# Side-chain replacements in an antibody Fv directed at an archaeal SWIM-type domain-containing protein

The site on this archaeal SWIM-type domain-containing protein posed a problem of mixed chemistry: its strands displayed aromatic and aliphatic side chains among acidic and basic ones. A binder had to cover the nonpolar surface while leaving the charged groups paired or hydrated. All structures and binding effects described here were computed, not measured.

Target sequence: MPMPDWIIEWIEKDRLVRNKYKISRKYLRRSKSMQFIEGEKKQDSEEWAWFKYMVISKKYGKYWVRYTDGLYECNCPFFSHRGICSHILGIAQLIDVWPKKETIFPSQKND

Starting Fv: VH: EVTLKESGPALVKPTQTLTLTCTFSGFSLSDIRVTVGWIRQPPGKALEWLANISGYRLILYNPSLKNRLTISKDTSKNQVVLTMTNMDPVDTATYYCARFYSLIFDVWGQGTMVTVSS VL: DIQMTQSPSSLSASVGDRVTITCLASEDILEALAWYQQKPGKAPKLLIYAASKLQSGVPSRFSGSGSGTDYTLTISSLQPEDFATYYCQQHLKPPYTFGGGTKVEIK

Folding the sequences together gives this model.
């Protein structure tokens, strides 16, 4: 599955996100660096309700990535800053499950 | 400053339903990356995780209690509510709510003691 | 469910002592292990997560180590404020289970 156009644009326009994309390619070359832990499919569907992965950085140790119906989360500092990271980009490329744009760039907030 | 505070009855009779409210400040469940969870501790015993509810679409229950627990949220009031049915004296415990962020429980409320007694 | 077995259940120590607490998981938890400190009548306070990462504001005398099923919390030089009960918790997958606790008392 191809990377969504809005992510391609983000990588092109944001130097820090582009660097994390490049790092995600390193994780892809070492498949054991991204390990499935647990997950649950939606009822009567092949779509994930949620899942969790571990990503192993040789330099920084272990990070955990959780996905819930289009929302990715990671316990790394860069995720807290941007809403995406090399770990999420690595998993998304590995399994062709991409974040929904509105979970990172909400158009309108409740109250 | 992130804070959470539990409220509810101190005394519940066996078979009754317990309703606890967690009121928090310094964060909001409109941040879809944030989760609030409930944990209990019987007197002198270990902590037991009960349930999590996220600002997005994830609710998780401890499987051993899932048919007795219901968790809900009111994002505009900064509240999470836990309901536990068919209370028994063994459910006597201090009940805590806590923020689950970056996949860990990083900030806890002070707890509320609930005694289940005839 | 992942069971967490903590030892010892209690210990007595003096200020300045090196204290070591052990936590065993029933299966590999991939270093997804947190340590909490709890003083009487108070809520738990997070000390360490991811087995070895120190939470912000926690003194450096606290350290965590381990892998697989075996994990350790170490207090390098016990201070008066460290007399408390310590709990481990696996944060790999639900149900998020806790150890039975270790009470650290004044000798």
């Amino acid at each position: 599955m191809p990377m969504p156009d809005w992510i391609i644009e983000w990588i092109e326009k944001d130097r820090l996100v582009r660097n994390k994309y490049k790092i995600s390619r390193k994780y892809l070359r070492r498949s054991k660096s991204m390990q499935f832990i647990e997950g649950e499919k939606k009822q009567d569907s092949e779509e994930w309700a949620w899942f969790k992965y571990m990503v192993i950085s040789k330099k920084y140790g272990k990070y955990w990535v959780r996905y819930t119906d289009g929302l990715y989360e990671c316990n790394c500092p860069f995720f807290s800053h941007r809403g995406i990271c090399s770990h999420i980009l690595g998993i998304a490329q590995l399994i062709d499950v991409w974040p929904k744009k509105e979970t990172i760039f909400p158009s309108q907030k409740n109250d | 400053e992130v804070t959470l505070k539990e409220s509810g009855p101190a005394l519940v009779k066996p078979t009754q339903t317990l309703t606890l409210t967690c009121t928090f400040s310094g964060f909001s469940l409109s941040d879809i990356r944030v989760t609030v969870g409930w944990i209990r501790q019987p007197p002198g015993k270990a902590l037991e995780w009960l349930a999590n509810i996220s600002g997005y679409r994830l609710i998780l229950y401890n499987p051993s209690l899932k048919n007795r627990l219901t968790i809900s949220k009111d994002t505009s009031k900064n509240q999470v509510v836990l309901t536990m049915t068919n209370m028994d004296p063994v459910d006597t415990a201090t009940y805590y709510c806590a923020r689950f962020y970056s996949l860990i429980f990083d900030v806890w409320g002070q707890g509320t003691m609930v005694t289940v007694s005839s | 469910d992942i069971q967490m077995t903590q030892s010892p259940s209690s210990l007595s120590a003096s200020v300045g002592d090196r204290v070591t607490i052990t936590c065993l998981a029933s299966e590999d938890i991939l270093e997804a292990l947190a340590w909490y400190q709890q003083k009487p009548g108070k809520a738990p306070k997070l000390l360490i997560y991811a087995a070895s990462k120190l939470q912000s504001g926690v003194p450096s005398r606290f350290s965590g180590s381990g892998s697989g099923t075996d994990y350790t919390l170490t207090i390098s030089s016990l201070q008066p404020e460290d007399f408390a009960t310590y709990y481990c918790q696996q944060h790999l997958k639900p149900p998020y289970t806790f150890g039975g606790g270790t009470k650290v008392e004044i000798k």

Residues were numbered sequentially along each chain, and those without a heavy-chain or light-chain label belong to the target. Each variant was built from and ranked against the running best, initially the starting Fv.

## Round 1: heavy-chain p.Arg57Tyr; light-chain p.Ala32Ser and p.Lys93Arg

Heavy-chain p.Arg57Tyr with light-chain p.Ala32Ser and p.Lys93Arg was strongly disfavored by the calculation. The original residues had, respectively, formed a salt bridge with Asp69, rested against Trp64 and contacted Glu38. Tyrosine could not preserve the charge pair, but the variant had no reliable binding geometry, and no single replacement could be blamed.

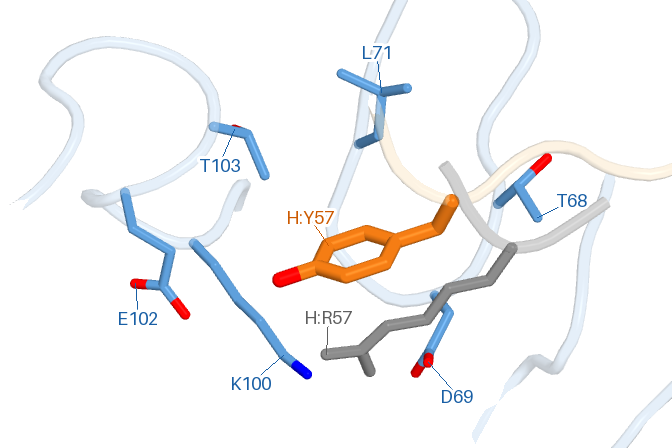
Heavy-chain p.Arg57Tyr near Asp69 and Lys100, with the old side chain in gray, the new one in orange and target residues in blue. Only one of the repeated predictions is pictured each time, with dashes for its possible hydrogen bonds; a bond that most other predictions lack is treated as absent in the text.

## Round 2: heavy-chain p.Tyr56Ile and p.Ser102His; light-chain p.Lys93His

Combining heavy-chain p.Tyr56Ile and p.Ser102His with light-chain p.Lys93His was predicted to weaken binding greatly. The CDR-H2 tyrosine had covered Thr68, Asp69, Leu71 and Thr103 and hydrogen-bonded to the Asp69 backbone, a bond that an isoleucine side chain cannot make. The serine had adjoined Asn75 and the lysine Glu38. The new contacts remained uncertain.

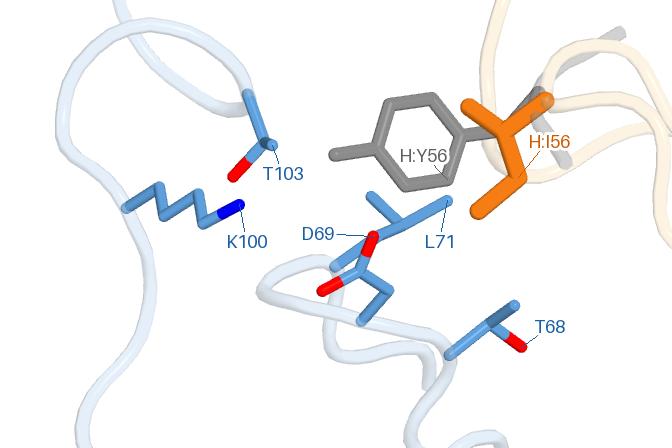
Heavy-chain p.Tyr56Ile, superimposed on the earlier design's pose, near Asp69, Leu71 and Thr103.

## Round 3: heavy-chain p.Arg57Lys

Heavy-chain p.Arg57Lys was predicted to diminish binding. The CDR-H2 arginine had paired with Asp69 while lying near the like-charged Lys100. Lysine kept the charge, so the different reach and hydrogen bonding of its amine may have mattered, although the complex was too uncertain to confirm this.

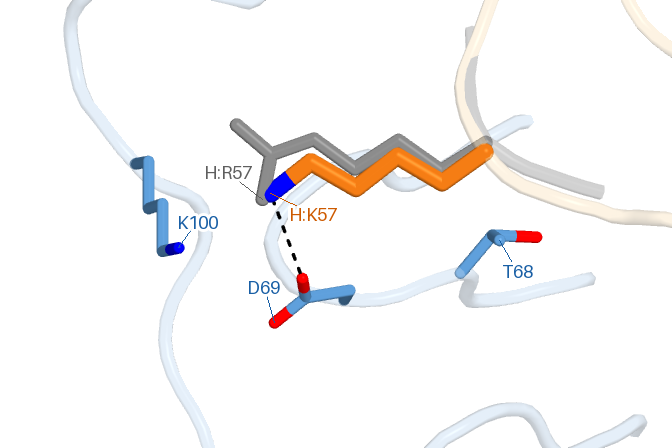
Heavy-chain p.Arg57Lys with Thr68, Asp69 and Lys100.

## Round 4: heavy-chain p.Ser102Ile

Heavy-chain p.Ser102Ile was predicted to be highly damaging. The small CDR-H3 serine had lain against Asn75 in a target loop. Isoleucine could not be placed reliably, but a branched hydrocarbon plausibly suited that polar neighbor poorly.

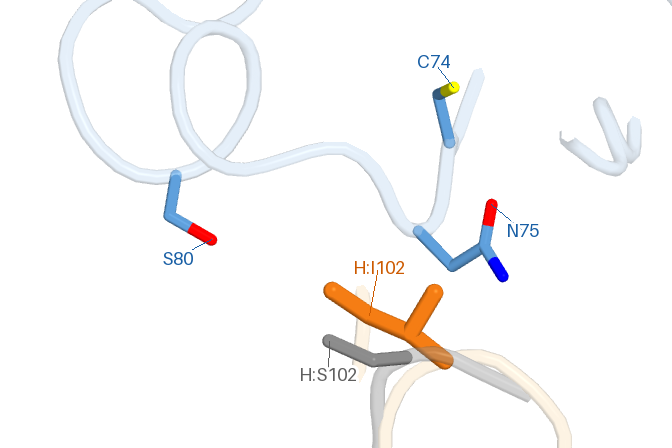
Heavy-chain p.Ser102Ile, overlaid on the earlier design's pose, with Cys74, Asn75 and Ser80.

## Round 5: light-chain p.Ala32Lys

The light-chain p.Ala32Lys variant was expected to be a much weaker binder. The CDR-L1 alanine had set its methyl group against Trp64. No dependable arrangement emerged for lysine, whose length and charge may have been hard to accommodate beside the indole ring.

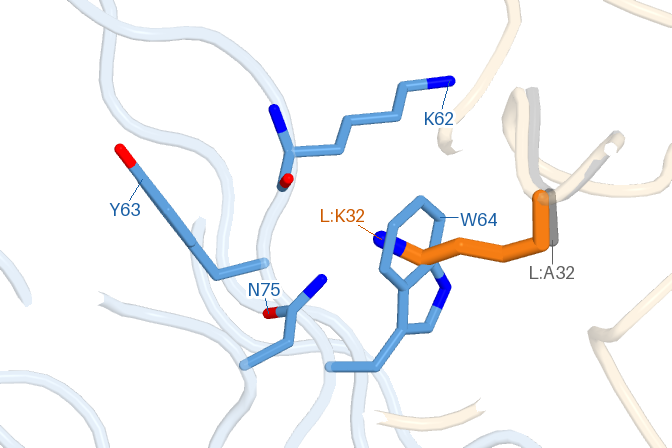
Light-chain p.Ala32Lys, superimposed on the earlier design's pose, near Lys62 and Trp64.

## Round 6: light-chain p.Ala32Trp

Light-chain p.Ala32Trp was predicted to diminish binding sharply. The alanine's contact with Trp64 gave way to an ill-defined complex. Because both a cationic and an aromatic replacement fared poorly, excess size was the likeliest shared cause.

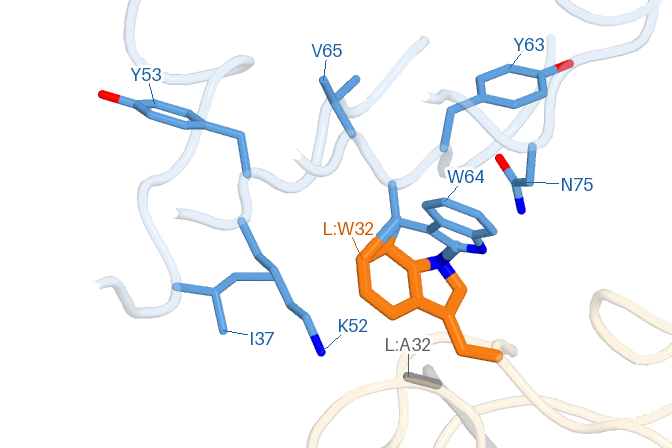
Light-chain p.Ala32Trp with Lys52, Trp64 and Asn75.

## Round 7: heavy-chain p.Tyr56Ser and p.Leu103Phe

The calculation strongly disfavored heavy-chain p.Tyr56Ser with p.Leu103Phe. Serine removed the ring that had spanned Thr68, Asp69, Leu71 and Thr103, while phenylalanine enlarged a CDR-H3 residue that had met Trp64 and Arg66. The two effects could not be separated, and neither new residue had trustworthy contacts.

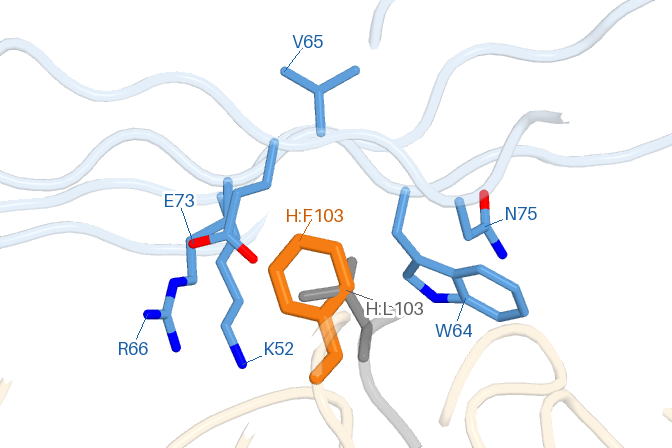
Heavy-chain p.Leu103Phe among Lys52, Trp64, Arg66 and Asn75.

## Round 8: light-chain p.Glu31Gln, p.Ala32Ser and p.His91Leu

Together, light-chain p.Glu31Gln, p.Ala32Ser and p.His91Leu were predicted to weaken binding. The glutamate had formed a salt bridge with Lys62, which neutral glutamine could not retain. The alanine and the CDR-L3 histidine had both contacted Trp64, and the histidine also made a backbone hydrogen bond with Lys52. How the variant would sit on the target was unresolved.

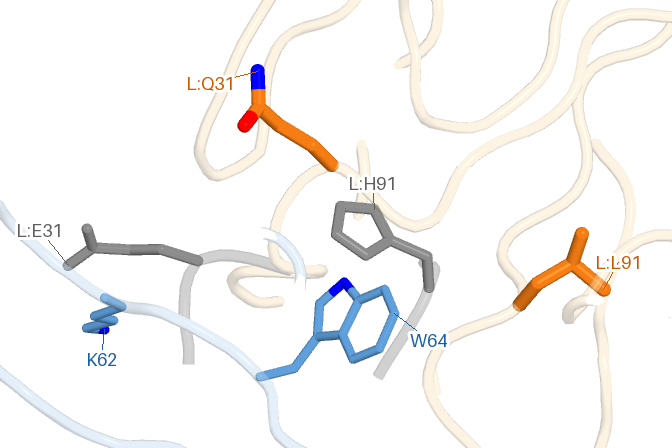
Light-chain p.His91Leu and p.Glu31Gln with Lys62 and Trp64.

## Round 9: heavy-chain p.Tyr56Asp and p.Leu60Glu

Heavy-chain p.Tyr56Asp with p.Leu60Glu was predicted to be severely damaging. Two carboxylates entered CDR-H2, replacing the tyrosine beside Asp69 and a leucine that had grazed Trp50. Lost nonpolar contact and repulsion from Asp69 were possible causes, though no credible complex was available to check them.

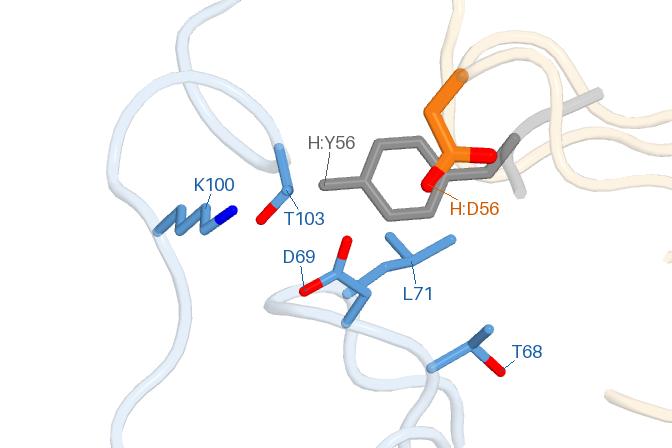
Heavy-chain p.Tyr56Asp near Asp69, Leu71 and Thr103.

## Round 10: heavy-chain p.Tyr56Arg, p.Arg57Tyr and p.Leu60Met

A variant carrying heavy-chain p.Tyr56Arg, p.Arg57Tyr and p.Leu60Met was expected to be a far weaker binder. The tyrosine and arginine that had engaged Asp69 traded places, and methionine replaced the leucine near Trp50. The geometry was uncertain, but the result suggested that the ring and the charge were not interchangeable.

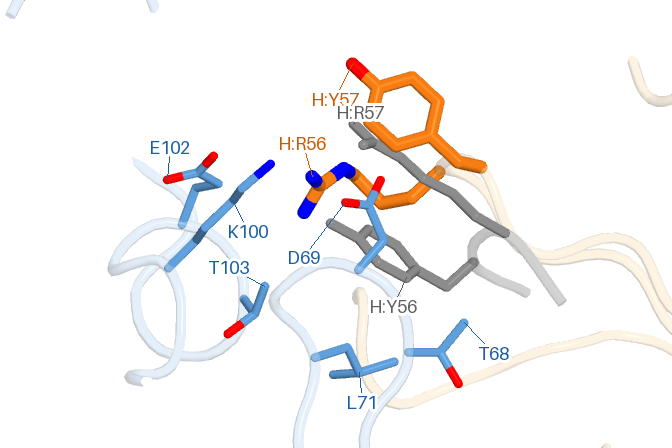
Heavy-chain p.Tyr56Arg and p.Arg57Tyr with Asp69, Leu71 and Lys100.

## Round 11: heavy-chain p.Arg33Asn and p.Tyr101Met

Heavy-chain p.Arg33Asn with p.Tyr101Met was heavily disfavored by the calculation. The CDR-H1 arginine had leaned on the helical Phe79, whereas the CDR-H3 tyrosine had only brushed Ser80. Asparagine may have been too short to reach the phenyl ring, although neither replacement could be located with confidence. The starting Fv remained the running best.

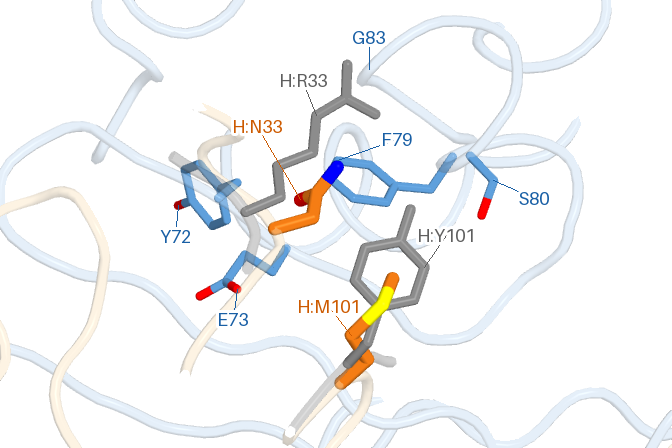
Heavy-chain p.Arg33Asn and p.Tyr101Met, overlaid on the earlier design's pose, near Phe79 and Ser80.

## Round 12: heavy-chain p.Leu103Phe; light-chain p.Pro94Thr

Heavy-chain p.Leu103Phe with light-chain p.Pro94Thr was predicted to boost binding greatly, and both were carried forward. Phenylalanine kept the leucine's contacts with Trp64 and Arg66, and its broader ring also reached Lys52 and Asn75. In CDR-L3, proline had scarcely met Glu38. Threonine, which offers a backbone NH and a hydroxyl that proline lacks, lay against it and made backbone and side-chain hydrogen bonds.

Light-chain Glu31 lost its close packing with Lys62, as did light-chain Ala50 and His91 with Trp64. Neither replacement could be credited alone, but the result suggested that heavy-chain p.Tyr56Ser had been the liability in round 7.

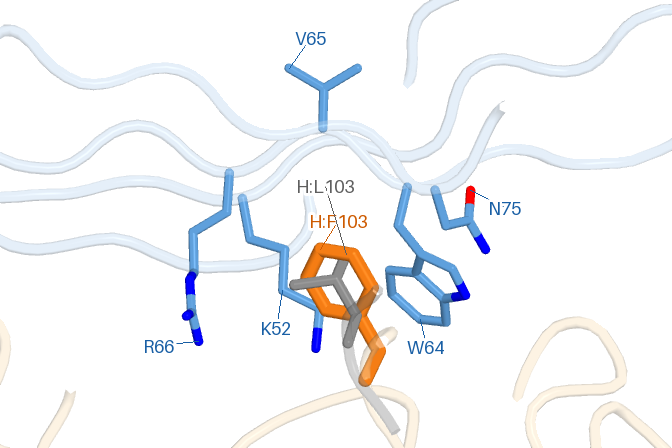
Heavy-chain p.Leu103Phe with Lys52, Trp64, Val65, Arg66 and Asn75.

## Round 13: heavy-chain p.Thr35Leu

Heavy-chain p.Thr35Leu was predicted to be advantageous and joined the running best. The CDR-H1 threonine, hydrogen-bonded to Arg66 in the starting Fv, by now only skimmed that residue, and leucine did the same. Elsewhere, light-chain Tyr96 gained a hydrogen bond to Lys52, and heavy-chain Leu58 lost contact with Arg66. The local contacts did not explain the gain.

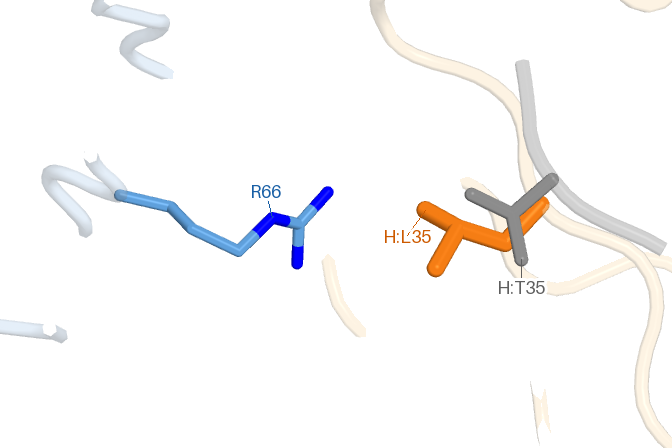
Heavy-chain p.Thr35Leu beside Arg66.

## Round 14: heavy-chain p.Arg57Trp

Heavy-chain p.Arg57Trp was disfavored by the calculation and was not retained. The indole spread over Thr68, Asp69 and Leu71, but the salt bridge disappeared, and heavy-chain Tyr56 lost both its packing and its hydrogen bond with Asp69. The added surface apparently did not repay these losses.

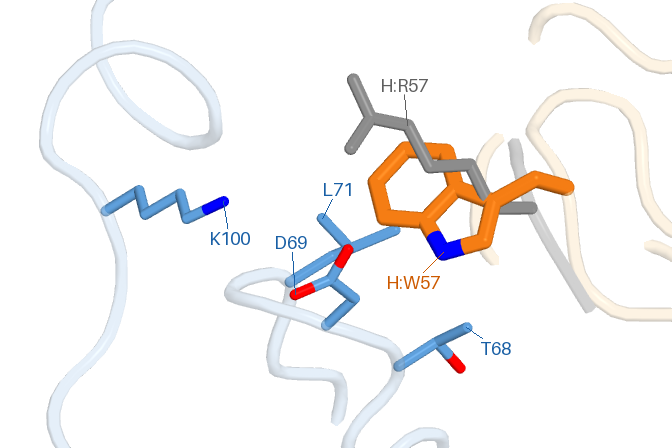
Heavy-chain p.Arg57Trp with Thr68, Asp69, Leu71 and Lys100.

## Round 15: heavy-chain p.Arg57Lys and p.Phe100Glu; light-chain p.Leu92Met

Heavy-chain p.Arg57Lys and p.Phe100Glu with light-chain p.Leu92Met were predicted to strengthen binding, and all were kept. In CDR-H3, glutamate formed a salt bridge with Arg66, which phenylalanine had hardly reached. Lysine preserved the Asp69 bridge and remained near Lys100. Methionine kept the backbone hydrogen bond with Lys52 but gave up the leucine's contacts with Ile37 and Trp64.

Heavy-chain Ile32 and Tyr56 regained contact with Thr103, and heavy-chain Leu58 with Arg66. Hydrogen bonds were lost from heavy-chain Arg33 to Ser80, light-chain Leu30 to Lys62 and light-chain Tyr96 to Lys52. The new charge pair was a plausible contributor, given that the lysine alone had been disfavored in the starting Fv, but no variant isolated it.

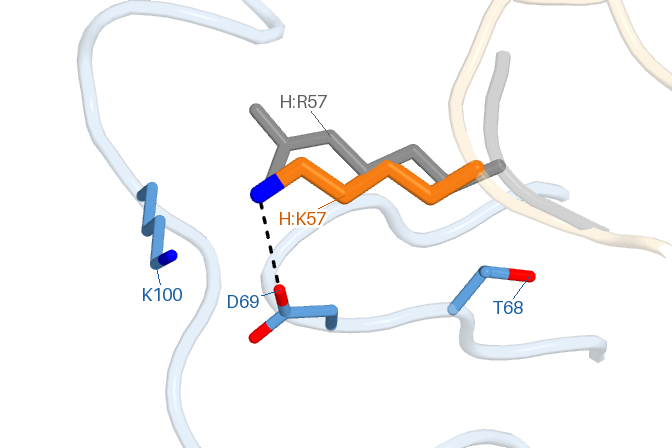
Heavy-chain p.Arg57Lys near Thr68, Asp69 and Lys100.

## The resulting design and the preferences of the site

The round 15 variant ranked highest and was expected to be a much stronger binder than the starting Fv, with a confidently modelled interface. It carried heavy-chain p.Thr35Leu, p.Arg57Lys, p.Phe100Glu and p.Leu103Phe, and light-chain p.Leu92Met and p.Pro94Thr.

Final Fv: VH: EVTLKESGPALVKPTQTLTLTCTFSGFSLSDIRVLVGWIRQPPGKALEWLANISGYKLILYNPSLKNRLTISKDTSKNQVVLTMTNMDPVDTATYYCAREYSFIFDVWGQGTMVTVSS VL: DIQMTQSPSSLSASVGDRVTITCLASEDILEALAWYQQKPGKAPKLLIYAASKLQSGVPSRFSGSGSGTDYTLTISSLQPEDFATYYCQQHMKTPYTFGGGTKVEIK

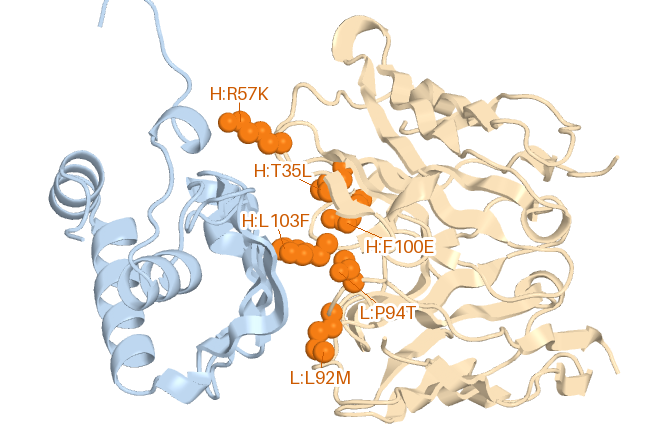
The whole final complex, with the target in pale blue, the binder in pale orange and side chains that differ from the start as orange spheres.

On the target's strands, the predictions favored a combination of an aromatic ring at heavy-chain 103 against Trp64 and Arg66, an acid at heavy-chain 100 paired with Arg66, and a hydrogen-bond donor at light-chain 94 facing Glu38, although each was tested only alongside other replacements. Leucine at heavy-chain 35, which finally rested against Arg66, was favored as a single change. Around Asp69, the preferred designs kept tyrosine at heavy-chain 56 and a cation at heavy-chain 57, and they retained heavy-chain Arg33 against Phe79 and light-chain Glu31 opposite Lys62. The predictions argued against bulk at light-chain 32 or heavy-chain 102, and against exchanging the Asp69 salt bridge for aromatic contact.